The target is a STAS domain-containing protein from Streptomyces.

Target sequence: MSSGGCGGLLRVDPKTPKALVIAGRVTRPDVPALCAELESLLYDPEGRARDPDVGVDCDVGGVVHVDLILVEAIARLGLVTRRAGRGRLRLRNVPPELRNLLHMVGLADAVNLREQG

Starting minibinder: SDEEELERILKGMSPEAKRRIRRIFRRRARRATRRERQKQLKIIKFAGEVARRDGGDPADVAEESLALLD

Predicted starting complex, target first:
Amino acid sequence: MSSGGCGGLLRVDPKTPKALVIAGRVTRPDVPALCAELESLLYDPEGRARDPDVGVDCDVGGVVHVDLILVEAIARLGLVTRRAGRGRLRLRNVPPELRNLLHMVGLADAVNLREQG
Amino acid sequence: SDEEELERILKGMSPEAKRRIRRIFRRRARRATRRERQKQLKIIKFAGEVARRDGGDPADVAEESLALLD
């Protein structure tokens, strides 16, 4: 019911769109929490989609380990984004290694790669 | 051929995972261009590599990742 609310509050920077921040080393158990955090940016507590004119980005500049689990996490976040009617997941600050890995696995076209957020 | 490449990727997977991935690939390939099928095979290979490292289900990873091409 009312217990347990959100695990944390998102900080809104009025200068930038809302962002999901991914940092450090992403492991497979982390992925559901990342998806849930993105969903909270895309939907209000009643489950209604938030205004699509307010962009949502995924900032990956803080990752310290680029591997196939990170690519899987990005794929799942991309699916959440598409389910919410937002098209392709928008990535910011993409490390060159991640850009290359996304191309190698055939997923580079499935996300929106931005040079700078 | 694409079927030969698929079978190379599937080597070492469980019989159940192979059946699921073949079904997923055949369904999608029916309407796909050659370029699209090559992407699908890259994604299926990725799914196998992820599962091999972490013990996850390659068919689940493949299905989720392939949905991004829609």
């Amino acid at each position: 019911m009312s217990s347990g609310g959100c695990g944390g509050l998102l900080r809104v920077d009025p200068k930038t769109p809302k962002a999901l921040v991914i940092a450090g080393r992403v492991t497979r158990p982390d992925v559901p929490a990342l998806c849930a955090e993105l969903e909270s940016l895309l939907y209000d507590p009643e489950g209604r989609a938030r205004d699509p004119d307010v962009g949502v980005d995924c900032d990956v500049g803080g990752v310290v380990h680029v591997d196939l689990i990170l690519v899987e996490a990005i794929a799942r976040l991309g699916l959440v984004t598409r389910r919410a009617g937002r098209g392709r997941l928008r990535l910011r600050n993409v490390p060159p290694e991640l850009r290359n890995l996304l191309h190698m696995v055939g997923l580079a076209d499935a996300v929106n790669l931005r040079e700078q957020g | 051929s694409d079927e030969e490449e698929l079978e190379r990727i599937l080597k070492g997977m469980s019989p159940e995972a192979k059946r699921r991935i073949r079904r997923i690939f055949r369904r999608r390939a029916r309407r796909a261009t050659r370029r699209e099928r090559q992407k699908q095979l890259k994604i299926i290979k990725f799914a196998g590599e992820v599962a091999r490292r972490d013990g996850g289900d390659p068919a689940d990873v493949a299905e989720e990742s392939l949905a991004l091409l829609d």

Every structure and binding outcome here is a computed prediction, and none has been measured.

## Mutant 1: positions 68 and 70

We begin with Leu68→Lys and Asp70→Ser. The binder's Leu68, on helix 4, rests against target Ala75, Gly78, Leu79 and Ala110, while its terminal Asp70 grazes target Arg82. On this prediction, the pair would make binding much weaker, so the starting design remains our baseline. No reliable complex emerges. Putting a charge on a nonpolar patch is the likely problem, though the edits are not separated.

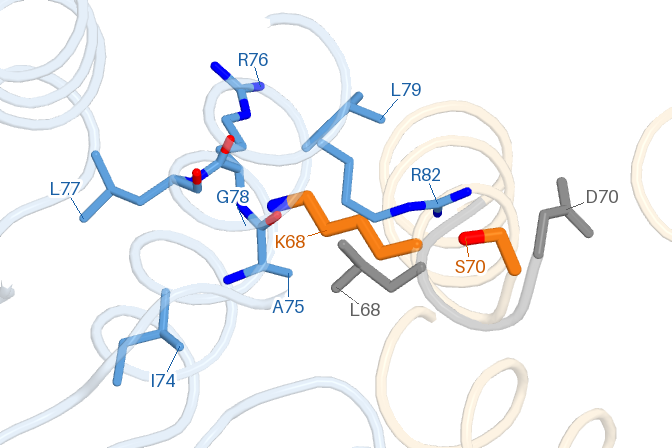
Leu68→Lys and Asp70→Ser overlaid on the earlier pose, with old side chains gray, new ones orange, and target residues including Ala75, Leu79 and Arg82 blue. Only one of the repeated predictions is pictured each time, with dashes for its possible hydrogen bonds; the text follows the consensus of the predictions, so the two can differ.

## Mutant 2: positions 42 and 50

On binder helix 3, we have Lys42→Val and Val50→Leu. Lys42 lies against target Gly106, and Val50 brushes target Arg28, Leu68 and Glu72. When these edits enter the baseline, predicted binding declines, and we drop them. The binder's placement becomes uncertain, so contacts cannot tell us which edit is responsible.

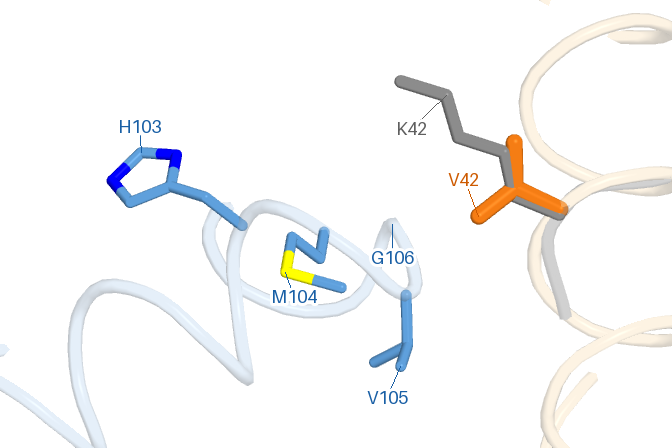
Lys42→Val overlaid on the earlier pose, beside target Met104, Val105 and Gly106.

## Mutant 3: positions 49 and 68

Now take Glu49→Ala with Leu68→Gln. Binder Glu49, on helix 3, skims the target's own Leu68, while binder Leu68 covers the patch around target Leu79. These edits are expected to leave the binder holding far less tightly, and neither stays. There is no dependable bound structure. Glutamine is neutral, which suggests that polarity, even without charge, may suit this patch poorly.

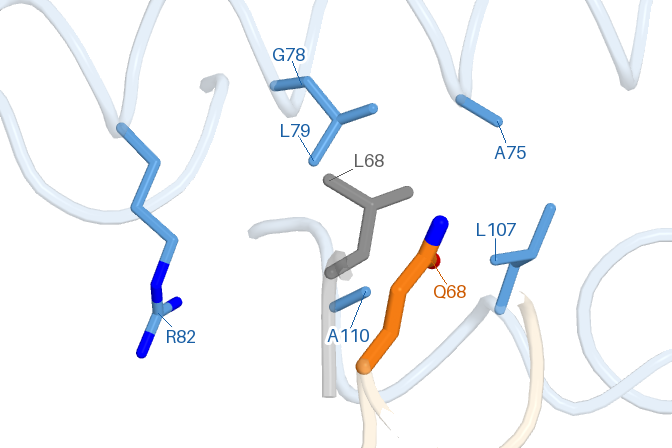
Leu68→Gln with target Ala75, Gly78, Leu79 and Ala110.

## Mutant 4: position 54

Asp54→Leu replaces a helix 3 residue that forms a salt bridge with target Arg28. The variant shows a predicted loss of affinity, so the baseline stands. It cannot be placed on the target with confidence. Plausibly, a greasy leucine is a poor neighbour for the charged arginine.

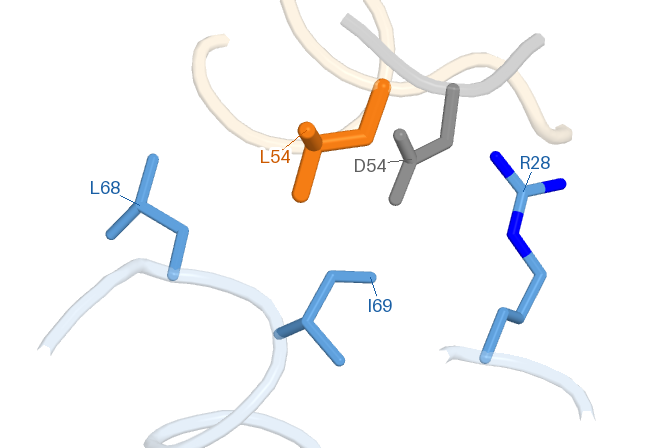
Asp54→Leu near target Arg28, Leu68 and Ile69.

## Mutant 5: positions 56 and 67

Next come Gly56→Glu and Ala67→Leu. Gly56, in a binder loop, has no lasting partner, and Ala67, on helix 4, lightly touches target Leu79 and Arg82. Computationally, this mutant binds more favorably than the baseline, and takes its place.

Glu56 forms a salt bridge with target Arg76, while Leu67 stays in light contact. Elsewhere, binder Lys42 meets target Val105, binder Arg53 meets target Leu68, and binder Glu64 pairs with target Arg83, though binder Leu68 leaves target Ala110. The added charge pairing may explain the gain, but we cannot credit either edit alone.

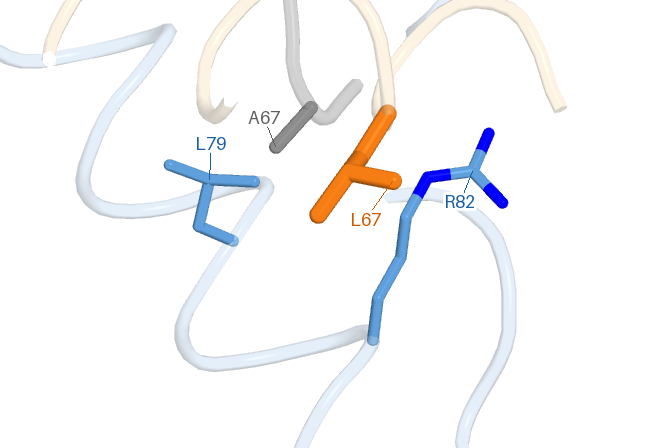
Ala67→Leu beside target Leu79 and Arg82.

## Mutant 6: position 43

Ile43→Val trims a carbon from a helix 3 side chain that sits on target Gly106 and Leu107. On this prediction, the edit would make binding much stronger, and we carry it forward. Valine keeps those partners, and binder Phe46 now reaches target Leu107, while binder Arg53 loses target Leu68. Perhaps the smaller residue lets the neighbouring ring settle more snugly.

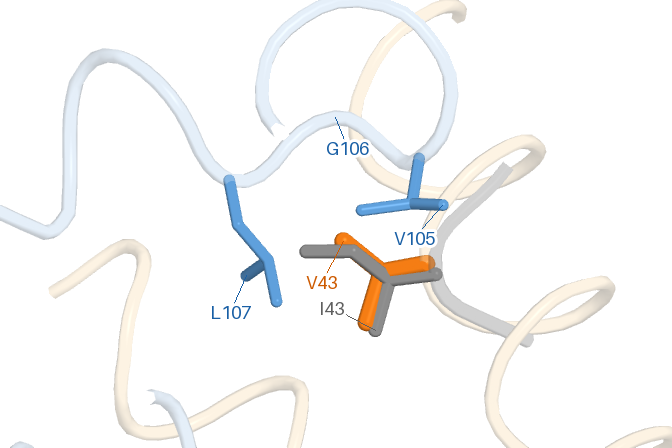
Ile43→Val against target Val105, Gly106 and Leu107.

## Mutant 7: positions 56 and 70

Consider Glu56→Asp with Asp70→Tyr. Binder Glu56 pairs with target Arg76, and Asp70 has a backbone hydrogen bond to target Arg82. With both edits introduced, modelled binding declines sharply, so we keep the baseline. Neither new residue holds a steady contact, and binder Val43 loses target Leu107. Aspartate may be too short to reach the arginine, although the tyrosine could share the blame.

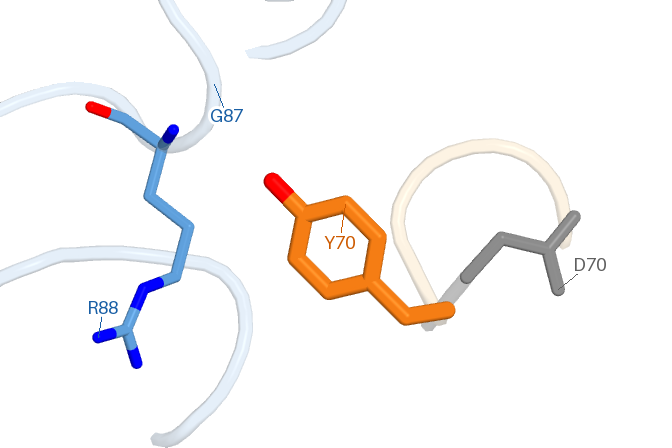
Asp70→Tyr with target Gly87 and Arg88.

## Mutant 8: positions 43 and 56

Val43→Ala and Glu56→Leu change the residue lying on target Gly106 and Leu107 and the one bridging to target Arg76. The prediction is a far looser grip, and both are set aside. No trustworthy arrangement appears. Alanine may underfill its site, and leucine cannot form a salt bridge; either could matter.

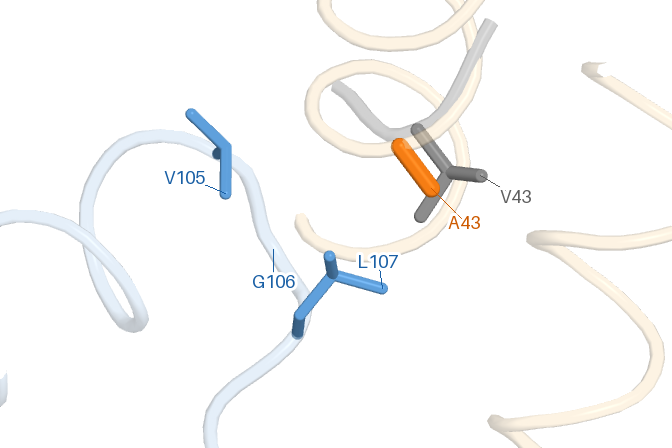
Val43→Ala near target Val105, Gly106 and Leu107.

## Mutant 9: positions 56 and 64

Here we have Glu56→Met and Glu64→Leu. Both binder glutamates pair with target Arg76, and Glu64, on helix 4, also bridges to target Arg83 and leans on Leu79. The result is a large loss of predicted affinity, leaving the baseline unchanged. The binding mode is unresolved, but these arginines seem to need acidic partners.

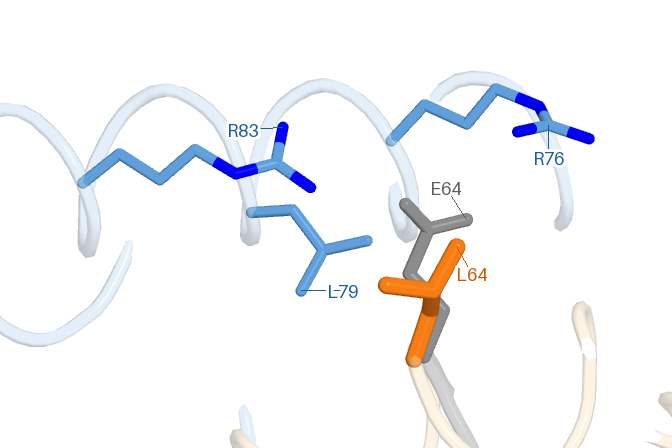
Glu64→Leu overlaid on the earlier pose, with target Arg76, Leu79 and Arg83.

## Mutant 10: position 68

Leu68→Pro comes alone. This binder leucine now contacts target Ala75, Gly78, Leu79 and Leu107, and its backbone hydrogen-bonds to target Arg82. In computed binding, the mutant compares very unfavorably with the baseline, and we discard it. It finds no convincing position. Proline likely both sacrifices the leucine's packing and distorts the end of helix 4.

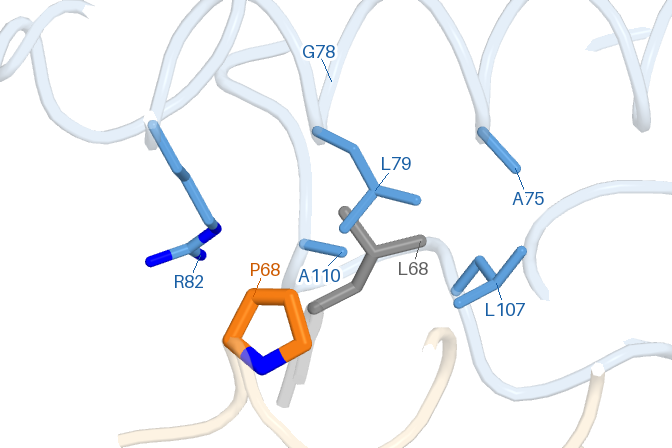
Leu68→Pro overlaid on the earlier pose, among target Ala75, Gly78, Leu79, Arg82 and Leu107.

## Mutant 11: positions 39 and 54

Back on helix 3, take Lys39→Asp and Asp54→Thr. Lys39 forms a salt bridge with target Asp109. Asp54 lies against target Arg28 and pairs with it, close to the target's similarly charged Glu72. On this prediction, the edits would strengthen binding, and they join the baseline.

Asp39 rests on target Gly106, near the like charge of Asp109, and Thr54 just brushes target Glu72 and Arg76. Relief of repulsion from Glu72 might help, but the contacts do not readily explain a gain that gives up salt bridges.

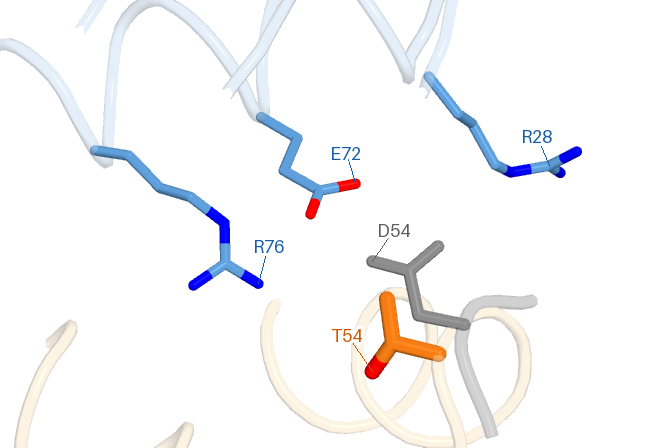
Asp54→Thr with target Arg28, Glu72 and Arg76.

## Mutant 12: positions 64 and 70

Glu64→Leu now accompanies Asp70→Gln. Binder Glu64 touches target Leu79 and pairs with Arg83, while Asp70 has its backbone bond to target Arg82. When these enter the baseline, predicted binding falls steeply, so neither is retained. The complex is too uncertain to read. Both mutants containing Leu64 fare badly, which points toward the lost glutamate without isolating it.

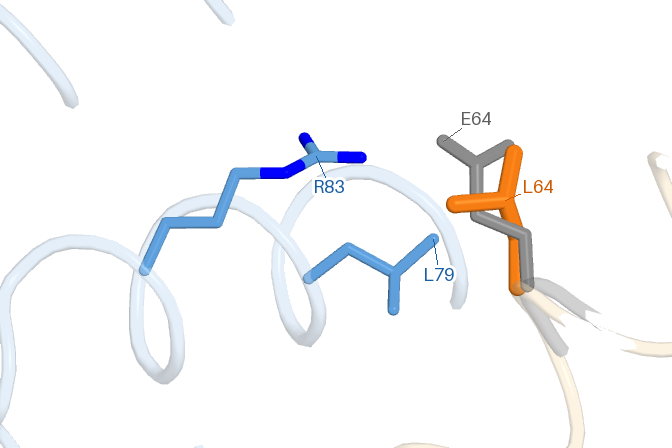
Glu64→Leu overlaid on the earlier pose, beside target Leu79 and Arg83.

## Mutant 13: position 56

Glu56→Asn puts a shorter, neutral side chain in place of the partner of target Arg76. The binder is expected to hold far less tightly, so glutamate stays. We get no reliable bound model, but this edit isolates the position. The starting design managed with glycine, so the cost may reflect both the missing salt bridge and asparagine's fit in this loop.

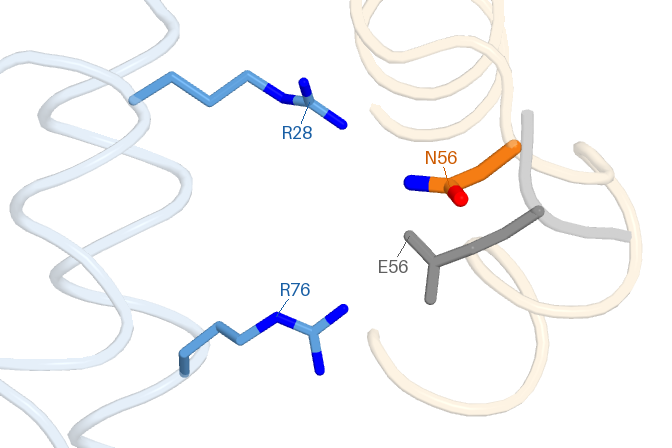
Glu56→Asn near target Arg28 and Arg76.

## Mutant 14: position 49

Glu49→Met alters a helix 3 residue that only grazes target Leu68. Predicted affinity comes out about level, and the baseline stays. Methionine makes the same glancing contact, suggesting that this position is too peripheral for added hydrophobicity to count.

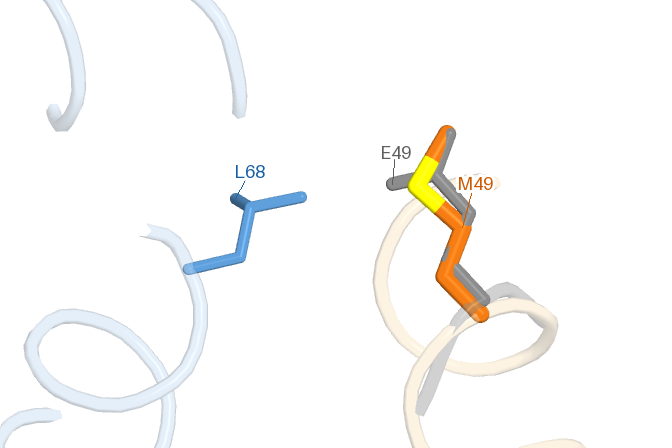
Glu49→Met beside target Leu68.

## Mutant 15: position 46

Phe46→Trp enlarges a ring on helix 3 that nestles among target Leu68, Val71, Glu72, Ala75, Val105 and Leu107. Computationally, this mutant binds far less favorably than the baseline, and we keep phenylalanine. Tryptophan loses target Leu68 and Leu107 while retaining the others. The larger ring probably cannot seat itself in the same hollow.

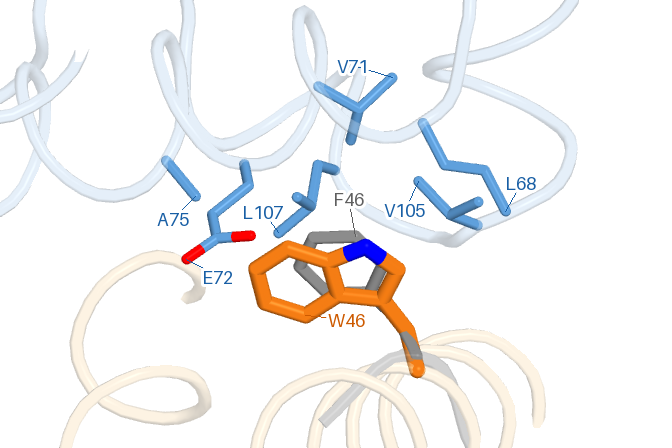
Phe46→Trp among target Leu68, Val71, Glu72, Ala75, Val105 and Leu107.

## Mutant 16: positions 27 and 70

Now we pair Arg27→Tyr with Asp70→Asn. Arg27, on binder helix 2, makes no persistent target contact, and Asp70 bonds through its backbone to target Arg82. On this prediction, binding would be little different, and neither edit is adopted. Tyr27 also lacks a partner, and Asn70 preserves the backbone bond, which apparently needs no negative side chain.

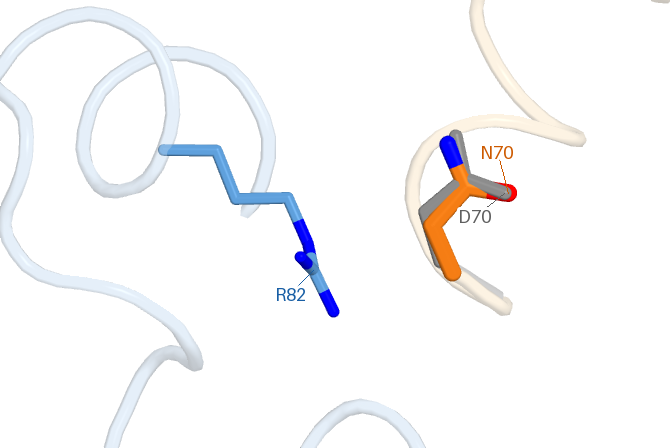
Asp70→Asn beside target Arg82.

## Mutant 17: position 65

Ser65→Phe replaces a small helix 4 residue that has no regular contact with the target. When it is introduced, predicted binding improves, giving us a new baseline. The ring lies across target Ala75, Arg76 and Leu79, although binder Phe46 gives up Ala75. The gain likely comes from burying nonpolar surface that serine could not reach.

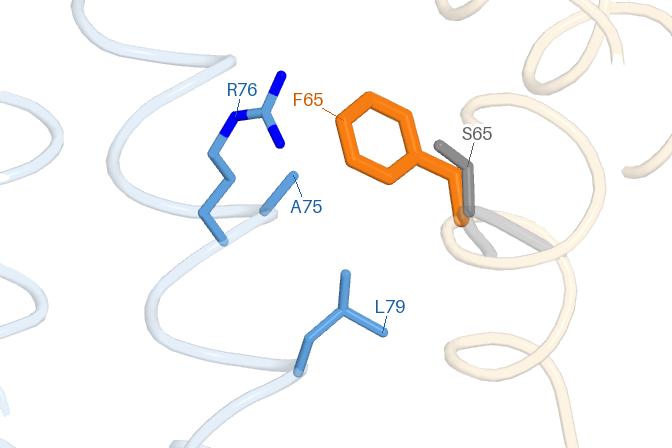
Ser65→Phe against target Ala75, Arg76 and Leu79.

## Mutant 18: position 65

Phe65→Tyr adds a hydroxyl to that ring on target Ala75, Arg76 and Leu79. The edit is predicted to leave the binder less tightly bound, so phenylalanine remains. Tyrosine keeps Ala75 and Leu79 but loses Arg76. Salt bridges also disappear between binder Glu56 and target Arg76, and between binder Arg53 and target Glu72. The hydroxyl may be displacing Arg76 and unsettling its charged neighbours.

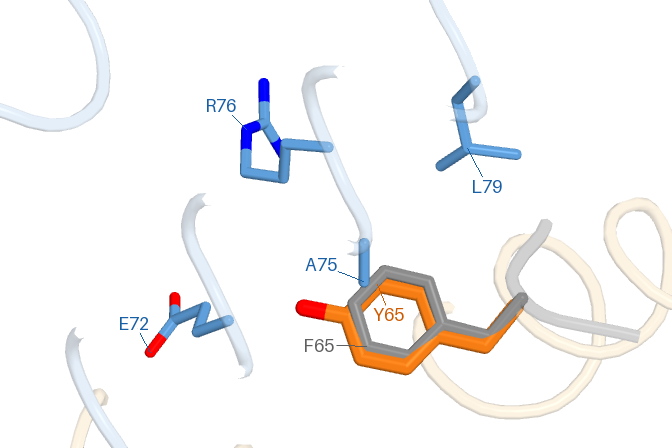
Phe65→Tyr with target Glu72, Ala75, Arg76 and Leu79.

## Mutant 19: position 43

Val43→Thr changes a binder residue that sits on target Gly106 and Leu107 and shares a backbone-to-backbone hydrogen bond with target Val105. Predicted affinity is roughly at parity, and we stay with valine. Threonine keeps that bond and adds another to the Val105 backbone, but loses the packing, while binder Lys42 gains target Met104. These changes may simply offset each other.

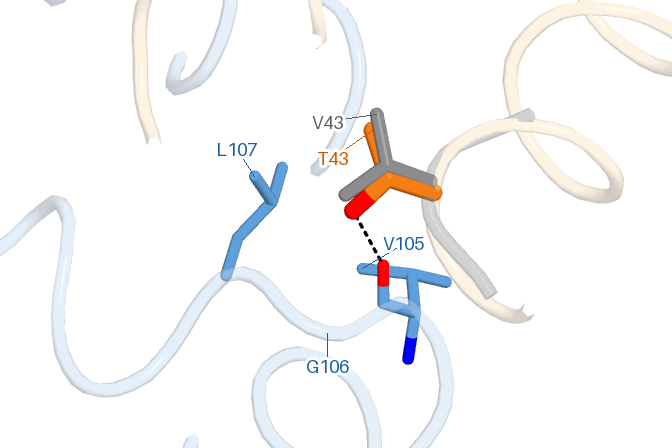
Val43→Thr beside target Val105, Gly106 and Leu107.

## What this target wants

The best design overall is mutant 17, carrying Lys39→Asp, Ile43→Val, Asp54→Thr, Gly56→Glu, Ser65→Phe and Ala67→Leu. It is predicted to bind far more strongly than the start.

Its sequence: SDEEELERILKGMSPEAKRRIRRIFRRRARRATRRERQDQLKVIKFAGEVARRTGEDPADVAEEFLLLLD

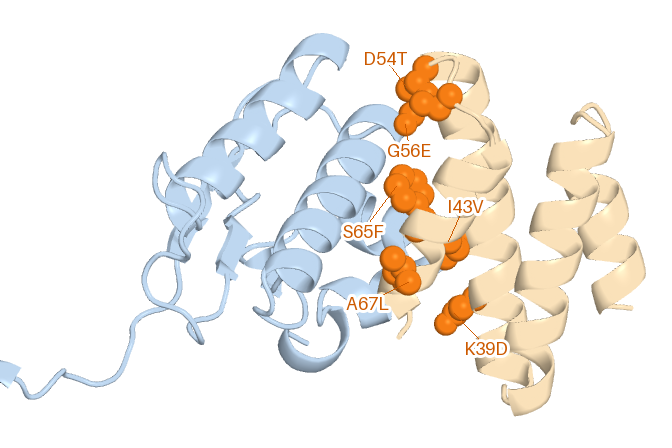
The whole final complex, with the target pale blue, the binder pale orange, and side chains that differ from the start as orange spheres.

The predictions favor a closely sized hydrophobic core on binder helices 3 and 4. Position 43 prefers a small branched residue, valine or threonine, beside target Val105 and Gly106. Phenylalanine suits position 46, against target Val71, Val105 and Leu107, and also position 65, over target Ala75, Arg76 and Leu79. Leucine suits binder position 68, over target Gly78 and Leu79.

Around that core, they favor partners for the target's arginines: glutamate at binder position 56 for Arg76 and, on less direct evidence, at 64 for Arg83. Binder position 70 bonds through its backbone and accepts aspartate or asparagine, while the binder's Asp39 and Thr54 are supported only as a pair.

As for what to avoid in the binder, the predictions argue against extra bulk, meaning isoleucine at 43, tryptophan at 46 or tyrosine at 65. They also disfavor leucine at 54, giving up the glutamate at 56, and proline or, probably, polar side chains at 68.